Interviewer: The target is a DUF669 domain-containing protein: MRVISQDGTMDVPYDYFSLSIASGKYEDVEVAFIYCHNLSSPNGTKLAKYSSREKALKVMELLRETYIGMPIVMQNVDVSEDVAKEFERLNKCGFVVRAENQPSKVDFINNAIFQFPADDEVEV

The starting antibody, numbered sequentially along each chain, is: VH: QVQLVQSGAEVKKPGSSVKVSCKASGGNEVSVTTSWVRQAPGQGLEWMGRIITFAGRTNYAQKFQGRVTITADESTSTAYMELSSLRSEDTAVYYCASLFNFGSYNSDYLEIWGQGTMVTVSS VL: DIQMTQSPSSLSASVGDRVTITCRASQGISSYLAWYQQKPGKAPKLLIYDASSLQTGVPSRFSGSGSGTDFTFTISSLQPEDIATYYCQQYNSKPYTFGGGTKVEIK

In silico complex, binder last:
Amino acid sequence: MRVISQDGTMDVPYDYFSLSIASGKYEDVEVAFIYCHNLSSPNGTKLAKYSSREKALKVMELLRETYIGMPIVMQNVDVSEDVAKEFERLNKCGFVVRAENQPSKVDFINNAIFQFPADDEVEV
Amino acid sequence: QVQLVQSGAEVKKPGSSVKVSCKASGGNEVSVTTSWVRQAPGQGLEWMGRIITFAGRTNYAQKFQGRVTITADESTSTAYMELSSLRSEDTAVYYCASLFNFGSYNSDYLEIWGQGTMVTVSS
Amino acid sequence: DIQMTQSPSSLSASVGDRVTITCRASQGISSYLAWYQQKPGKAPKLLIYDASSLQTGVPSRFSGSGSGTDFTFTISSLQPEDIATYYCQQYNSKPYTFGGGTKVEIK
Repeated sequence: MRVISQDGTMDVPYDYFSLSIASGKYEDVEVAFIYCHNLSSPNGTKLAKYSSREKALKVMELLRETYIGMPIVMQNVDVSEDVAKEFERLNKCGFVVRAENQPSKVDFINNAIFQFPADDEVEV
Repeated sequence: QVQLVQSGAEVKKPGSSVKVSCKASGGNEVSVTTSWVRQAPGQGLEWMGRIITFAGRTNYAQKFQGRVTITADESTSTAYMELSSLRSEDTAVYYCASLFNFGSYNSDYLEIWGQGTMVTVSS
Repeated sequence: DIQMTQSPSSLSASVGDRVTITCRASQGISSYLAWYQQKPGKAPKLLIYDASSLQTGVPSRFSGSGSGTDFTFTISSLQPEDIATYYCQQYNSKPYTFGGGTKVEIK
């Protein structure tokens, strides 16, 4: 999965980086940042800024939900009409492929892209 | 170590405006506040105002209210101070100073200072 | 506005002397007071924040004390490199205000 920073200037491979939240308050103003880290850059790079820790936590939850929604390729697998409709409805189920003289299989394609949303797009 | 690097000296005519920049470099720390302080030749220090950089909230000394504008651009780690309607008594060195200690602190002391920018207002 | 009265305005002392500078606020400022050092032609440098906390990298001969209205800054053993003007500043109430400064010279 590729993760795109809030301002669109960074594109990082999710599997190579740890993400963390750094948050705090000054006077009556709260801010939260999301950083990405690896062993060669332990201080991290800022991916996003939010007006609260709660918003940053919500965004991390949305990120994890995107990772679970991988496209699925089903080769030579019969599905019921109800299951086929559900795949189509979710717009995330991938493809059903018919290939002659090939075994039945199910493949997962991890092509998901997650764009960190703007602060005002996040509801908590 | 974080450093604050200010724009170069300026010579201005009365009635004009000046905009001084203050760029944070050399670290990954996010500034909490950036303040502007001036010092006329042979005089003490005078606080002009500040910005809470991540919120854009400003406070100005009443003496400068209506003439000073402090802004910040987080994408470039740069703060700006613009002083309008310049007079000869505005001739001073203008310093930026920032607080980088983040968390539950409510203190607004001037942790790191820029090198200063001389602004001369003369006919 | 909170006025900061700093004393003395100047002093002369020998290397190794204990130097004491005072700062008085016209109103209570809790412990929201800092001390800065400014050498000629240079930007100020933070020495002490929150009345008594020593900034990272500042020599331990510098110290601060006080709360409320009366504050003291001390150099326990004056060194030649301590020739400077010292300023207090309150940050309890806006506008933040500085003391008039104390010029420290070697005798």

Designer: Every structure and binding outcome here is computed, and nothing is measured.

Interviewer: In the first trial, heavy Gly103 in CDR-H3 grazes target Lys25. How would binding shift with p.Gly103Ala?

Designer: It would probably not shift. Alanine makes no lasting contact, so its methyl seems to add little. The starting design stays.

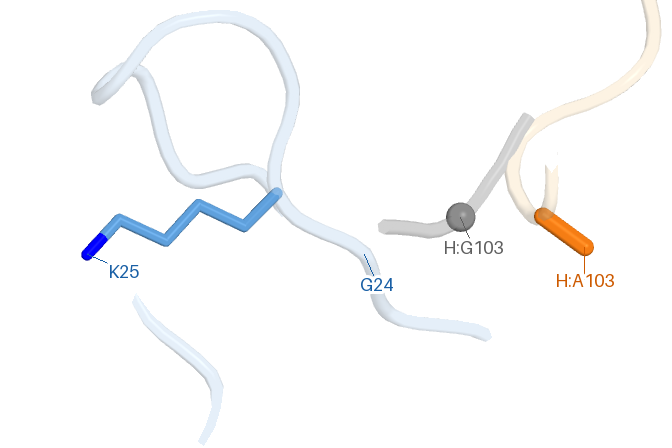
Heavy p.Gly103Ala near target Gly24 and Lys25, with the old side chain gray, the new one orange and target residues blue. Only one of the repeated predictions is pictured each time, with dashes for its possible hydrogen bonds; only those that persist from model to model count as bonds in the text.

Interviewer: Heavy Val30 rests against target Phe33, while heavy Thr33 and Leu99 meet target Tyr26. Would p.Val30Tyr, p.Thr33Ile and p.Leu99Ile together make binding worse or better?

Designer: Neither, by prediction. Heavy Tyr30 and Ile33 keep the same partners, and Ile99 loses contact. Heavy Asp108 gains a hydrogen bond to target Tyr26 but sits near the like-charged target Glu27. Gains and losses may cancel, and none of these substitutions is kept.

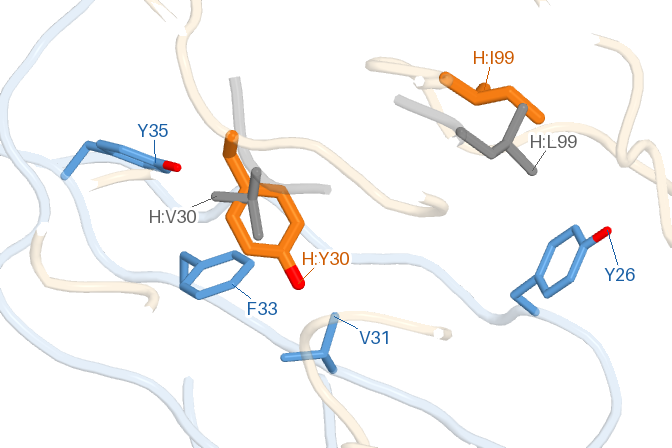
Heavy p.Val30Tyr and p.Leu99Ile with target Tyr26, Val31, Phe33 and Tyr35.

Interviewer: Heavy Arg50 in CDR-H2 forms a salt bridge with target Glu27. Summarise the consequence of p.Arg50His.

Designer: Reduced predicted binding, so arginine stays. The variant cannot be placed reliably on the target. Histidine is shorter and mostly uncharged, so it probably cannot sustain the bridge.

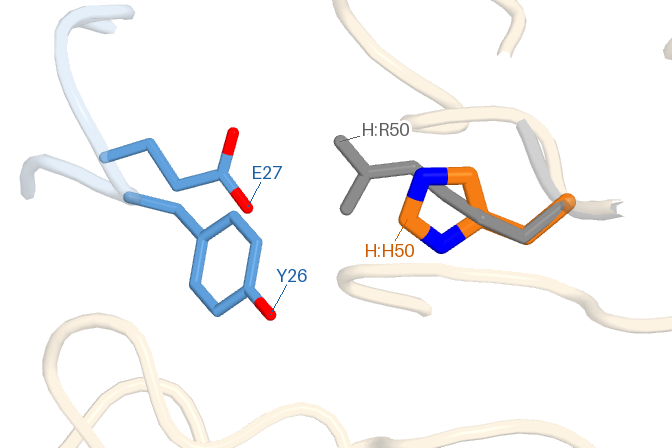
Heavy p.Arg50His, laid onto the earlier design's pose, with target Tyr26 and Glu27.

Interviewer: Light Ser53 in CDR-L2 has no regular partner on the target. Does p.Ser53Lys raise, lower or preserve binding?

Designer: It is expected to preserve it. Lysine finds no partner either, presumably being too distant for its charge to matter. The starting design remains the best design so far.

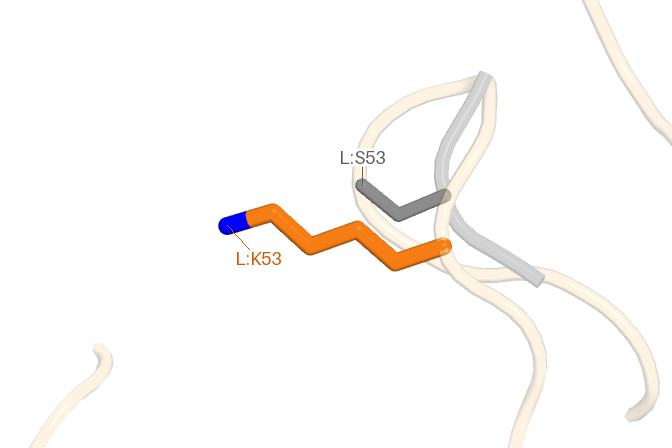
Light p.Ser53Lys, with no target residue near enough to draw.

Interviewer: Heavy Asn28 brushes target Tyr35, Asn43 and Gly44. Heavy Phe54 lies against target Val29 and Val31, with a backbone hydrogen bond to Lys49, and heavy Tyr105 makes no stable contact. How would binding shift with p.Asn28Ile, p.Phe54Tyr and p.Tyr105Lys?

Designer: It would probably strengthen, and all three carry forward. Heavy Tyr54 keeps the phenylalanine's contacts and adds hydrogen bonds to the backbone of target Tyr26 and Val29. Heavy Ile28 only skims target Tyr35, and heavy Lys105 stays free. Nearby, heavy Arg57 trades a salt bridge with target Asp28 for a hydrogen bond to the Glu27 backbone. The new hydroxyl is a plausible cause, but this trial cannot separate the substitutions.

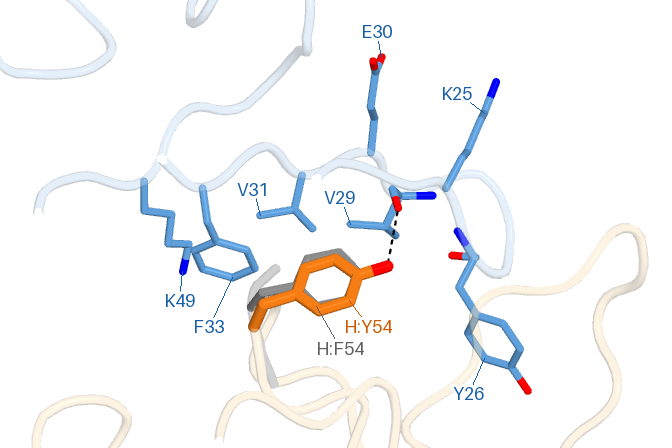
Heavy p.Phe54Tyr with target Lys25, Tyr26, Val29, Glu30, Val31, Phe33 and Lys49.

Interviewer: Heavy Tyr54 now holds those contacts, while heavy Gly103 and Tyr109 have no consistent ones. Would p.Tyr54Phe, p.Gly103Ser and p.Tyr109Phe make binding worse or better?

Designer: Worse, in the prediction, so they are dropped. No dependable binding arrangement emerges. Losing the hydroxyl at heavy 54 could contribute, but the starting design manages with phenylalanine, and the two CDR-H3 changes may disturb their loop.

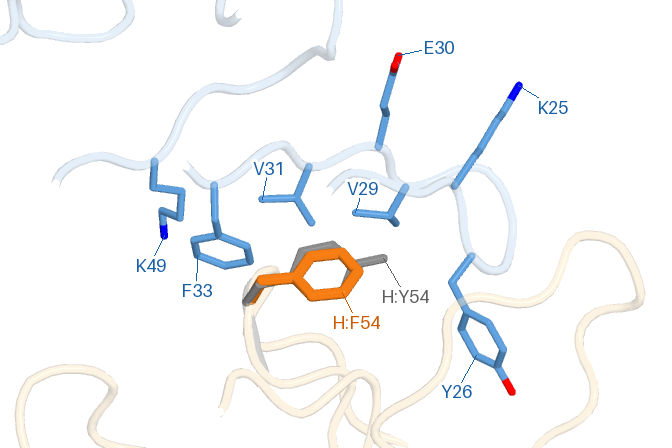
Heavy p.Tyr54Phe with target Lys25, Tyr26, Val29, Glu30, Val31, Phe33 and Lys49.

Interviewer: Heavy Arg57 hydrogen-bonds to the backbone of target Glu27. What is the consequence of p.Arg57Ser?

Designer: Weaker predicted binding, so arginine is retained. Serine loses touch with the target. It is probably too short, and it also removes positive charge beside an acidic loop.

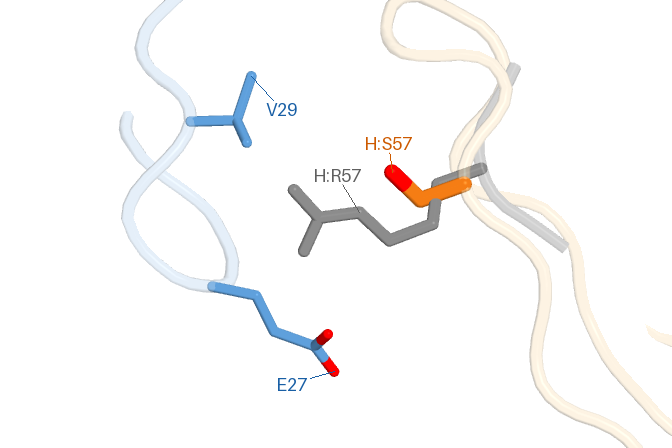
Heavy p.Arg57Ser with target Glu27 and Val29.

Interviewer: Consider heavy p.Ser31Gln, in CDR-H1, where the serine has no persistent target contact. Does it raise, lower or preserve binding?

Designer: It raises predicted binding greatly, giving the best design so far. Glutamine has no persistent contact either, but heavy Ile28 settles against target Tyr35, heavy Val30 against target Ala22, and heavy Tyr54 against target Phe33. Heavy Phe102 leaves target Val31, and heavy Asp108 leaves target Tyr26. The loop may be seated differently, though the contacts do not fully explain so large a gain.

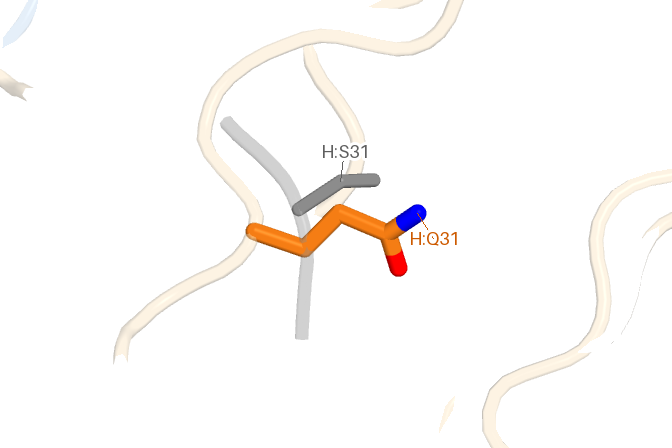
Heavy p.Ser31Gln, with no target residue close enough to show.

Interviewer: Heavy Gly26, also in CDR-H1, lightly touches target Asn43. How would binding shift with p.Gly26Tyr?

Designer: It would likely strengthen, and the substitution is kept. The tyrosine hydrogen-bonds to target Lys46. Heavy Glu29 gains a backbone hydrogen bond to target Tyr35, and heavy Val30 reaches target Val31, although heavy Ala55 leaves target Val29. The long side chain seems to give the loop another anchor.

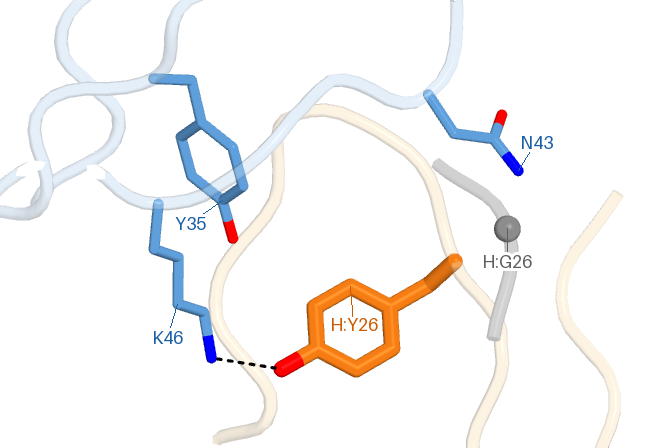
Heavy p.Gly26Tyr with target Tyr35, Asn43 and Lys46.

Interviewer: Heavy Tyr26 bonds to target Lys46, heavy Ile28 leans on target Tyr35 and His37, and heavy Arg57 holds the target Glu27 backbone. Would p.Tyr26Gly, p.Ile28Ser and p.Arg57Thr make binding worse or better?

Designer: The prediction is worse, and none is kept. The bonds to target Lys46 and Glu27 from these positions vanish, and heavy Ser28 keeps target Tyr35 but not His37. Heavy Glu29 also loses its bond to target Tyr35. Shorter side chains probably cost reach, though no single substitution can be blamed.

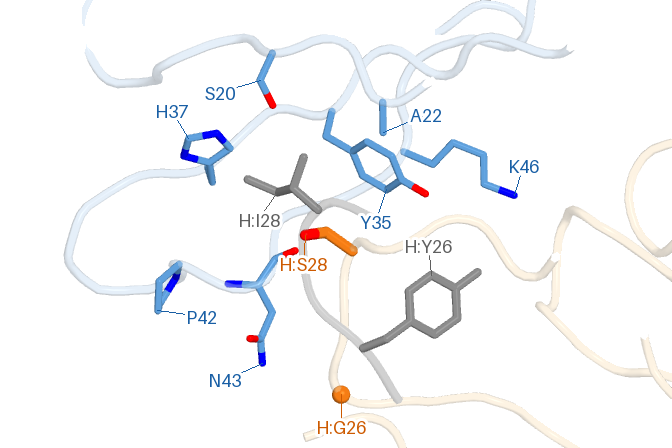
Heavy p.Ile28Ser and p.Tyr26Gly with target Ser20, Ala22, Tyr35, His37, Pro42, Asn43 and Lys46.

Interviewer: Heavy Tyr54 covers target Val29, Val31 and Phe33 and hydrogen-bonds with target Tyr26, Val29 and Lys49. Summarise the effect of p.Tyr54Leu.

Designer: Sharply reduced predicted binding, so tyrosine stays. The variant has no trustworthy position on the target. Leucine is hydrophobic but lacks both the flat ring and the hydroxyl, which suggests that hydrophobicity alone is not enough here.

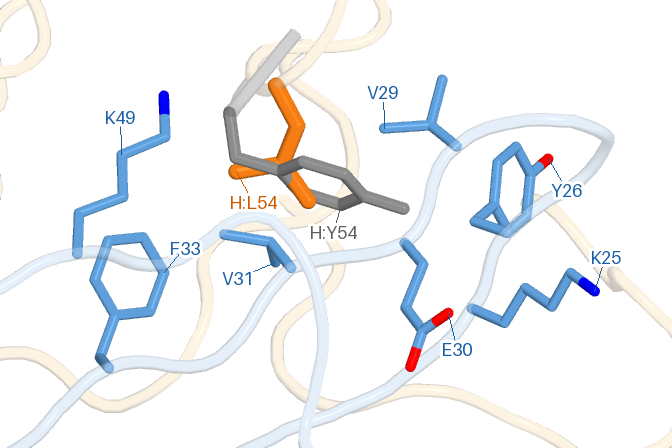
Heavy p.Tyr54Leu with target Lys25, Tyr26, Val29, Glu30, Val31, Phe33 and Lys49.

Interviewer: Heavy Phe102 in CDR-H3 lies along target Ser23, Gly24, Lys25 and Tyr26. Does p.Phe102Trp raise, lower or preserve binding?

Designer: It is predicted to lower it greatly, and phenylalanine stays. Tryptophan keeps those contacts and adds target Val31, while heavy Glu74 in the framework loses target Phe33. The contacts hardly explain the drop, but the larger ring may strain a snug fit.

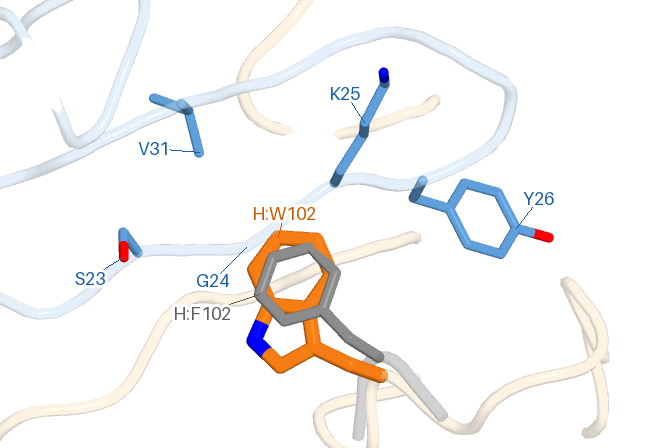
Heavy p.Phe102Trp with target Ser23, Gly24, Lys25, Tyr26 and Val31.

Interviewer: Heavy Gly27 just grazes target Tyr35 and Asn43. How would binding shift with p.Gly27Asp?

Designer: It would likely weaken, so glycine remains. Aspartate gains a backbone hydrogen bond to target Tyr35, but heavy Val30 loses target Val31. The loop may need a backbone shape that glycine adopts most easily.

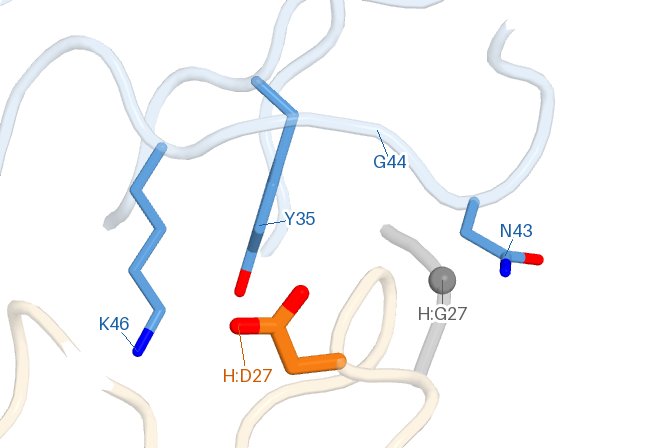
Heavy p.Gly27Asp, with the old binder laid onto the new pose, near target Tyr35, Asn43, Gly44 and Lys46.

Interviewer: At that same lightly touching glycine, would heavy p.Gly27Ser make binding worse or better?

Designer: Worse, as modelled, and it is not kept. Serine forms a backbone-to-backbone hydrogen bond with target Asn43, but heavy Tyr26 loses target Lys46, and heavy Val30 again loses target Val31. Since a small neutral residue also fares poorly, loop shape is a likelier explanation than charge.

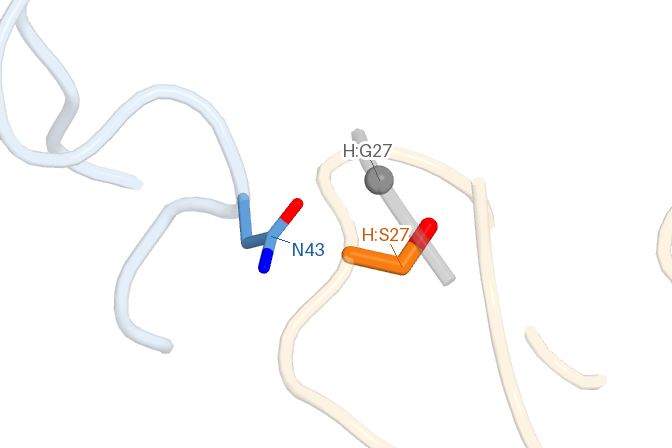
Heavy p.Gly27Ser with target Asn43.

Interviewer: Which design is best overall?

Designer: The one with heavy p.Gly26Tyr, p.Asn28Ile, p.Ser31Gln, p.Phe54Tyr and p.Tyr105Lys. It has a confidently modelled interface and far better predicted binding than the start: VH: QVQLVQSGAEVKKPGSSVKVSCKASYGIEVQVTTSWVRQAPGQGLEWMGRIITYAGRTNYAQKFQGRVTITADESTSTAYMELSSLRSEDTAVYYCASLFNFGSKNSDYLEIWGQGTMVTVSS VL: DIQMTQSPSSLSASVGDRVTITCRASQGISSYLAWYQQKPGKAPKLLIYDASSLQTGVPSRFSGSGSGTDFTFTISSLQPEDIATYYCQQYNSKPYTFGGGTKVEIK

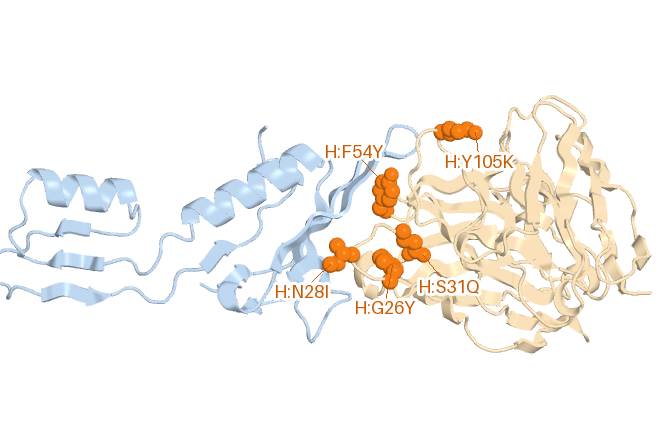
The whole final complex, with the target pale blue, the binder pale orange and side chains that differ from the start as orange spheres.

Interviewer: What does this target want from a binder?

Designer: The predictions favor a mostly heavy-chain grip around target Tyr26 and Glu27. Heavy Val32, Thr33, Ile52 and Phe102 surround that tyrosine. The glutamate suits long, positive side chains: heavy Arg50 and light Lys94 form salt bridges, while heavy Arg57 holds its backbone.

The target's Val29, Val31 and Phe33 patch favors an aromatic at heavy 54, probably tyrosine, with heavy Val30 alongside and heavy Glu74 pairing with target Lys49. In CDR-H1, the predictions favor Tyr26 reaching target Lys46, a flexible Gly27, a hydrophobic Ile28 against target Tyr35 and His37, and Gln31, which seems to act indirectly.

They argue against shortening either arginine, putting leucine at heavy 54, enlarging heavy Phe102 to tryptophan, or giving heavy Gly27 a side chain, even when the change brings a new contact.